Q: The target is MOB kinase activator-like 2 from aphids (Aphididae): MGKGRKTKDKESLCSDDNKLYLEEAVLEKKLPDIDLRILVEIPNGIDFNEWLASHTISIFDNTNLIYGTISEFCTISGCPDMVGPNYRSYLWFDEKGKKSRVAAPLYIDYVMTYVQKTINDETIFPTKYANEFPVGFEVVVRKILRLLFHVIAHLYHSHFRELVLLNLHSHLNCVFAHLSVFNHRYQLIELRETEILQDLVVALKILGNDGETTADDESSDEYKGVINKEPTMSYADPPINMFPNPSPTNTQTLATHIDNF

The starting minibinder is: MKEYEVISAIQISENSEIRILRSSDGMLMFALRFKTRRGEVKEVILKQFPLFFDDLEEIKEELKKFAEEIKEYKRKVRKKREE

Predicted structure:
């Protein structure tokens, strides 16, 4: 034994100001081998508002699930402000436009309540194929996705360590990639909102390599398993990346396993 | 909805437990089962083991170690915030 081991005089404490979600160890096995840009491309014959609705619901459900896994760590005392990367602070705007400063768990509860209520409102998100989406449905979608981006940003900034502990950081990356690709394709969230995680978009190669366009593929892949509307005890039919839908990996010992979870 | 057999479970907080699940293909997995702030019970797969790696007693021991890591982390976070 006697060999000089790496000392631990610089374990984690020296990197308290870094972005854990950009560290090489957690990026090693990033996203599955599925091109998300193809996945978000609307198939022929599909109504655009229906497409917006289905992806919005999927992104909401996954964001809500991930937050739920670590919500006990998101407390008023530990997160007295709603904060994202680069310490970007978010104020809550109520229905009348009055802004207020709220702790992150309250902010996120307001977001999830608003989004769930909106999705459950038949006059906004119709569930029957004969019903029409309201005029201005895209405005509603843009608001929902912006608020979900705030939640995701907070998870990266304040709770990534808990997600790594639970081996759920790959799942957060997949939801972020889904939102990022969807936003890139349809321009649903303003650049000012998303720029604080642009470094992660690059690091995960979400939009392809920096100097290359992705080789075009057939765009006929339907996002099968993305949206499971069954309200069950578990979110068991994972969309693209919740569970070993590509081949299972060979080993579970290394951190970042995007191929499955 | 897939059906999973529950092999073992360890409570890690009043609202959550980690479990060993087995799929119909025989794959063993760790899962987190938890209650959301709204009272919904959800479950998410945390990791899975290769099919040929089925030493159940070793996996049960790994579950115990994992549960203790999570519990210890929770104690540290709670203590730090009380200070």

A: All structures and outcomes here come from computation, not from experiment.

Q: The first step is E43Q/F66H/K74I/R81N. Binder Glu43 has no steady contact, Phe66 rests on target Leu166, Lys74 salt-bridges target Glu72 and touches Phe73, and Arg81 hydrogen-bonds to target Thr75 and the Phe73 backbone. What happens?

A: Predicted affinity is about the same, so the start remains the current lead. In a shifted pose, His66 hydrogen-bonds to the target's Leu165 backbone, Ile74 keeps only target Phe73, and Asn81 grazes the surface. The new bond may offset the losses.

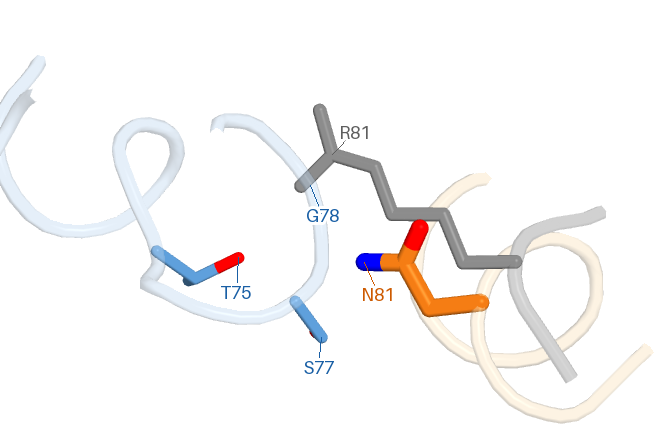
R81N near target Thr75, Ser77 and Gly78, with the old side chain gray, the new orange and the target blue. These views use one predicted model apiece and draw its polar contacts as dashes; the description keeps to bonds found in a majority of the models.

Q: What about Y4F/V41I, at binder strand positions without steady target contacts?

A: Predicted binding hardly changes, and the lead stays. Phe4 only brushes target Phe243 and Ile41 makes no lasting contact, so these conservative mutations probably add little.

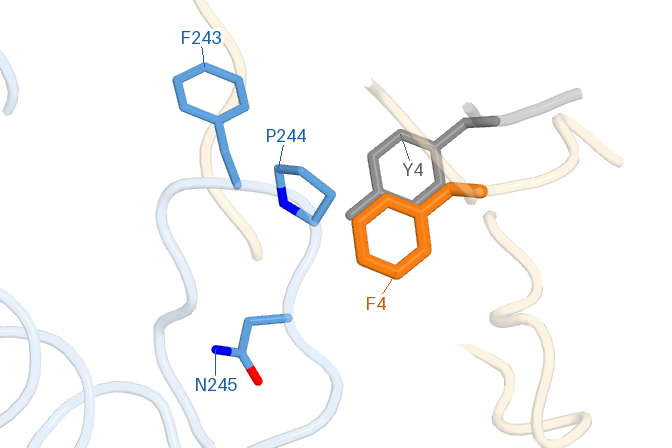
Y4F beside target Phe243, Pro244 and Asn245.

Q: R38I/K74E replaces binder Lys74 and loop residue Arg38, which salt-bridges target Asp109 and hydrogen-bonds to Thr113. How does it fare?

A: It is predicted to bind far worse, with no reliable pose. Isoleucine cannot make arginine's polar bonds, and Glu74 would face like-charged target Glu72; either could be responsible.

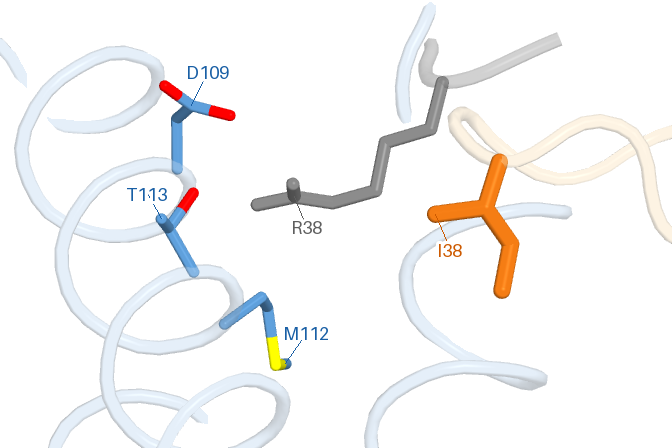
R38I overlaid on the lead's pose, near target Asp109, Met112 and Thr113.

Q: And K42R/K47G? On the binder's fourth strand, Lys42 lies against target Leu65 and Lys47 skims Asn167.

A: Predicted affinity is much lower, and no convincing complex emerges. The contacts don't explain this, though glycine may loosen the strand.

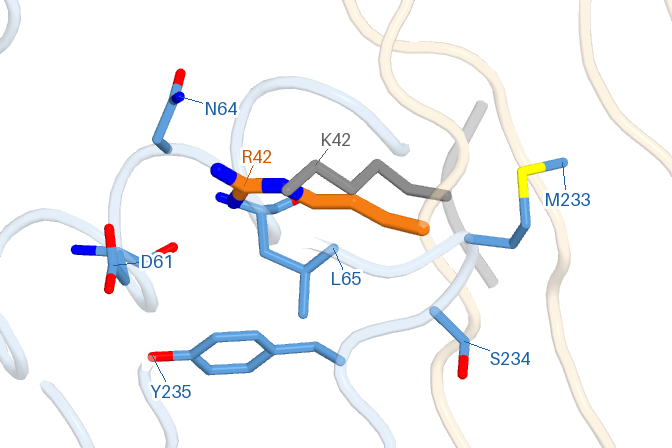
K42R overlaid on the lead's pose, near target Asp61, Asn64 and Leu65.

Q: Next is V41E/L46G. Binder Val41 has no steady contact, while Leu46 covers target Leu168 and hydrogen-bonds through its backbone to Asn167.

A: This variant is predicted to bind much worse. Gly46 loses that bond and scarcely reaches the target, and binder Val44 leaves target Leu168. A hydrophobic side chain at 46 probably steadies this strand, though Glu41 may contribute to the drop.

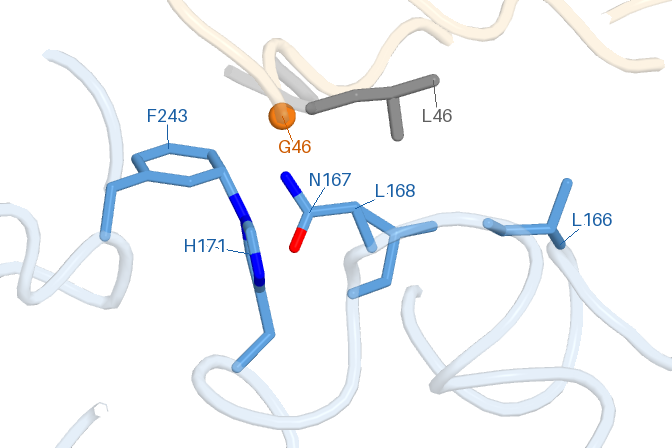
L46G near target Asn167, Leu168 and His171.

Q: What does M29A/E43Q/Q48E/K74V do? Of these binder residues, only Lys74 holds the target steadily, at Glu72 and Phe73.

A: Predicted affinity falls sharply. Val74 keeps target Phe73 without the salt bridge, and the binder shifts, losing Val44's contact with target Leu168 and Leu46's bond to Asn167. The first step tolerates losing Lys74, so that alone seems an insufficient explanation.

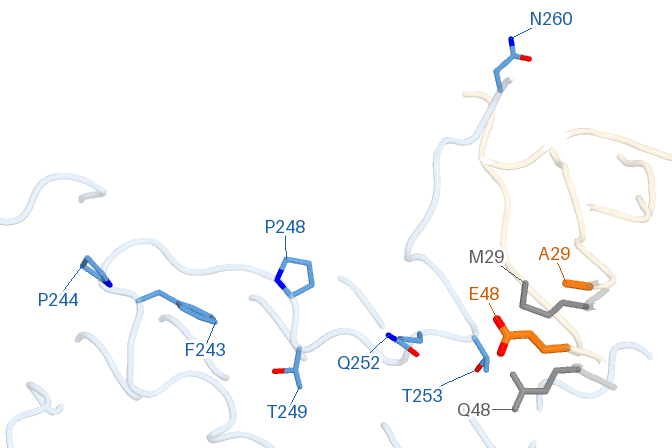
Q48E and M29A, with target Phe243, Pro248 and Thr253.

Q: In L32F/V44F, binder Leu32 sits on target Thr69, and Val44 on target Leu65 and Leu168. What do aromatic rings do here?

A: The design is predicted to bind far worse. Phe32 keeps target Thr69 and Phe44 adds Thr69 and His171, but binder Lys42 leaves target Leu65 and the backbone bond to Asn167 disappears. The added bulk may displace the strand.

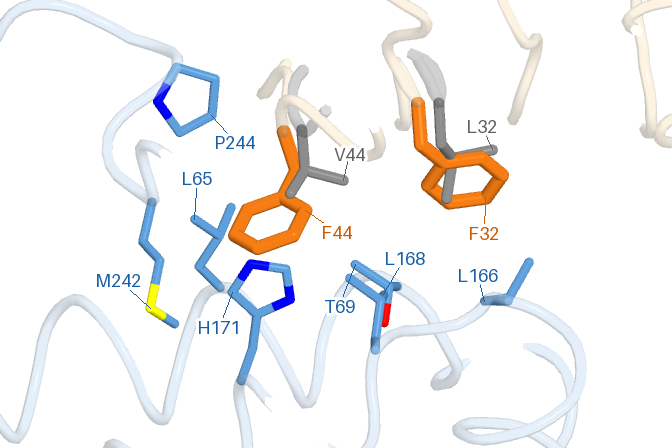
V44F and L32F against target Leu65, Thr69, Leu168 and His171.

Q: Then comes F34Y/V41L/I70M/Y73F. Binder Phe34 covers target Leu65, Gly68 and Thr69, Val41 is free, and Ile70 meets target Leu165 and Leu166. Binder Tyr73 contacts target Phe73, Arg161 and Leu165, and hydrogen-bonds to Glu162.

A: Much lower affinity is predicted, without a dependable pose. Removing the hydroxyl at 73 forfeits a hydrogen bond, and adding one at 34 may disturb close packing, but neither mutation is tested alone.

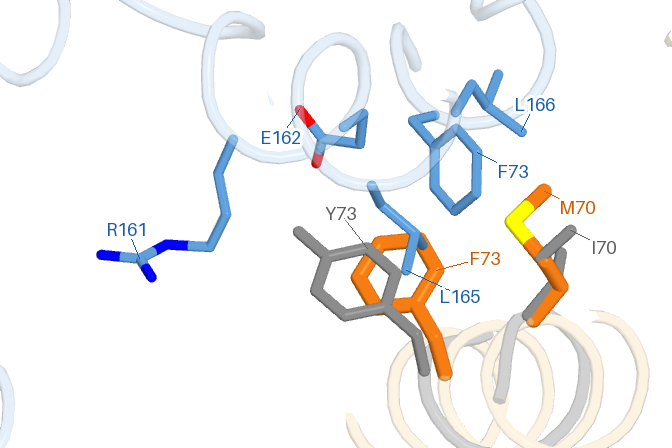
Y73F and I70M overlaid on the lead's pose, near target Phe73, Glu162, Leu165 and Leu166.

Q: How about M1I/K2R/S13V/R38L? The binder's first two residues have no steady contacts, Ser13 hydrogen-bonds to target Glu72, and Arg38 holds Asp109 and Thr113.

A: Predicted binding is far worse. Val13 merely leans on target Glu72, which also loses its salt bridge to binder Lys74, and Leu38 moves to target Met112 and Gln116. Nonpolar contacts seem poor substitutes around these acidic residues.

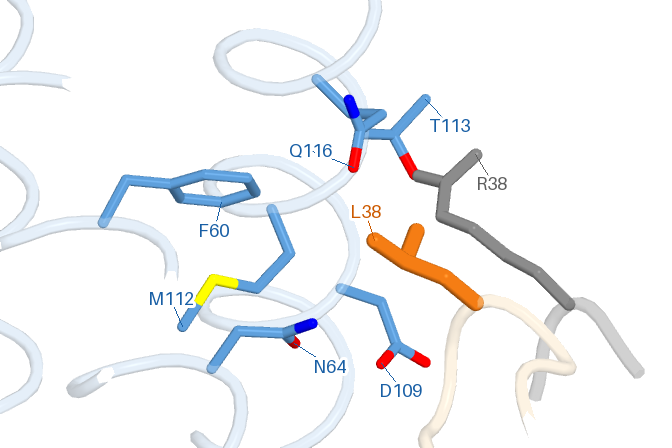
R38L among target Asp109, Met112, Thr113 and Gln116.

Q: The next step is V44I/V77F. Binder Val44 touches target Leu65 and Leu168, while Val77, on the helix, has no steady partner.

A: Predicted affinity is higher, and this becomes the current lead. Ile44 keeps both leucines, and Phe77 reaches target Phe73 and Thr75. The added nonpolar contact plausibly outweighs the hydrogen bonds that binder Ser13 and Arg81 lose as the pose shifts, though the mutations' shares are unknown.

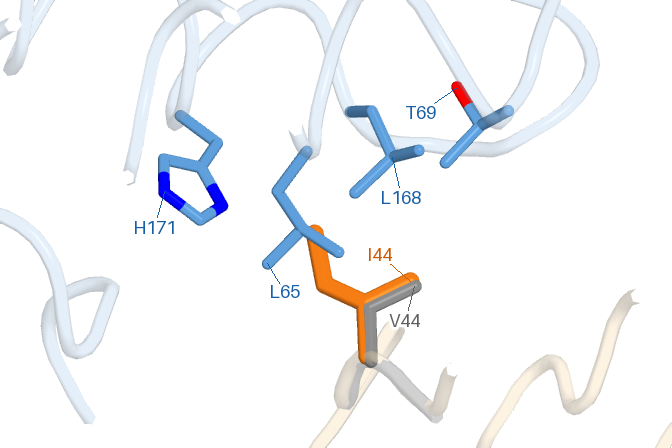
V44I near target Leu65, Thr69, Leu168 and His171.

Q: What of R19A/L46M/Y73E/K74L on that lead? Binder Arg19 is free, Leu46 holds target Asn167 and Leu168, and Tyr73 and Lys74 flank target Phe73 while bonding to Glu162 and Glu72, respectively.

A: It is predicted to bind much worse. Met46 touches target Leu166 and Leu168 but loses the backbone bond, Glu73 retains only target Leu165, and Leu74 meets target Phe73 and Leu165 with no salt bridge. A carboxylate near target Glu162 probably suits the site poorly.

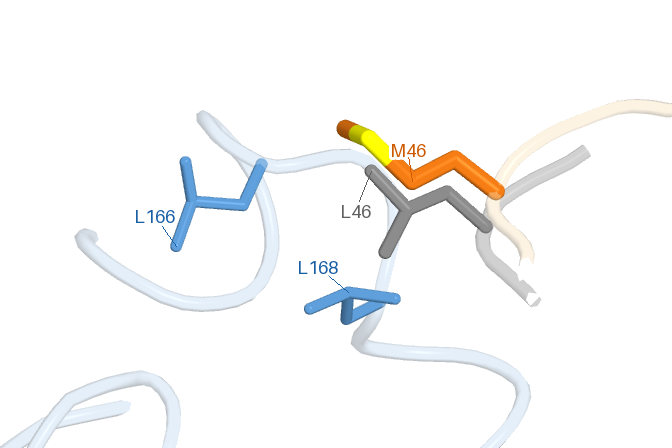
L46M against target Leu166 and Leu168.

Q: And R37H/R38Y/E69L/F77L? Binder Arg37 bonds to the backbone of target Ser71 and Cys74, and Arg38 to Asp109 and Thr113. Binder Glu69 grazes target Leu165, and Phe77 covers Phe73 and Thr75.

A: Predicted affinity drops steeply. His37 loses the backbone bonds, Tyr38 hydrogen-bonds to target Asp109 without a charge, and Leu77 gives up Thr75. Leu69 settles on target Leu165, apparently too little to replace the arginines' reach and charge.

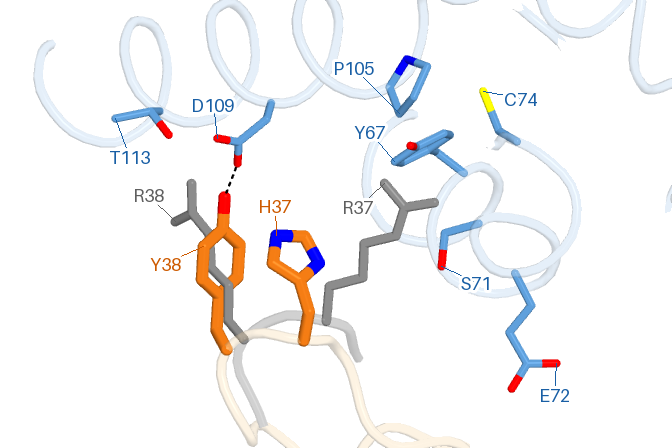
R38Y and R37H near target Ser71, Cys74, Asp109 and Thr113.

Q: I44W/K74N changes binder Ile44, on target Leu65 and Leu168, and Lys74, on target Glu72 and Phe73. What follows?

A: Far worse binding is predicted, and no pose is trustworthy. Tryptophan may be too large, as phenylalanine seems to be, and asparagine cannot form the salt bridge.

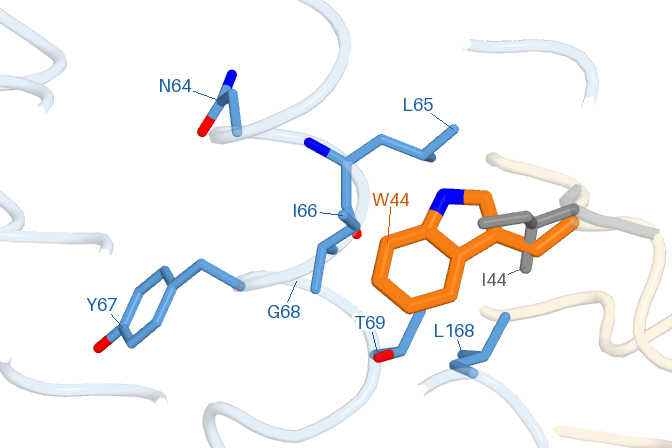
I44W overlaid on the lead's pose, near target Leu65, Thr69 and Leu168.

Q: What about M1G/E3I/V6L/L46V? Binder Met1, Glu3 and Val6 lack steady contacts, while Leu46 holds target Asn167 and Leu168.

A: This is predicted to bind better and becomes the current lead. Val46 preserves both interactions, Leu6 reaches target Pro248, and Gly1 and Ile3 stay free. The new contact may help, as may valine's preference for strands, but neither is isolated.

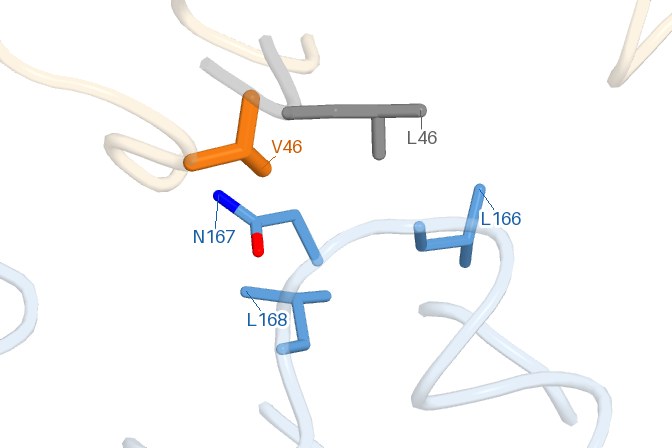
L46V beside target Leu166, Asn167 and Leu168.

Q: Which design is best overall?

A: That one, which carries V44I/V77F and M1G/E3I/V6L/L46V and has higher predicted affinity than the start: GKIYELISAIQISENSEIRILRSSDGMLMFALRFKTRRGEVKEIIVKQFPLFFDDLEEIKEELKKFAEEIKEYKRKFRKKREE

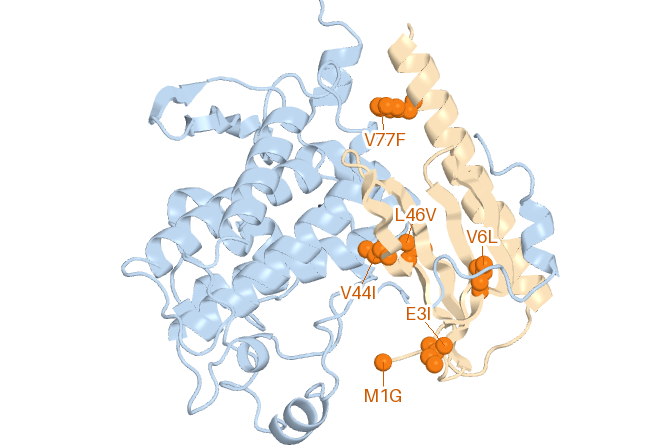
The final complex, with the target pale blue, the binder pale orange and the mutated side chains as orange spheres.

Q: What does this target want from a binder?

A: The predictions favor compact, branched hydrophobic side chains at binder 44 and 46, against target Leu65 and Leu168, with backbone bonds from binder 45 and 46 to target His171 and Asn167. Binder Leu32 and Phe34 cover target Thr69, and Leu6 meets Pro248.

On the binder helix, they favor nonpolar Phe66 and Ile70 over target Leu166, Tyr73 bonded to Glu162, and Phe77 on target Phe73. Binder Arg37 serves the target backbone at Ser71 and Cys74, Arg38 pairs with Asp109, and Lys74 pairs with Glu72, though that bridge appears dispensable in one variant.

Since every step combines mutations, the warnings are inferences: avoid aromatic bulk at binder 44, glycine or methionine at 46, acids at 73 or 74, and replacing Arg38.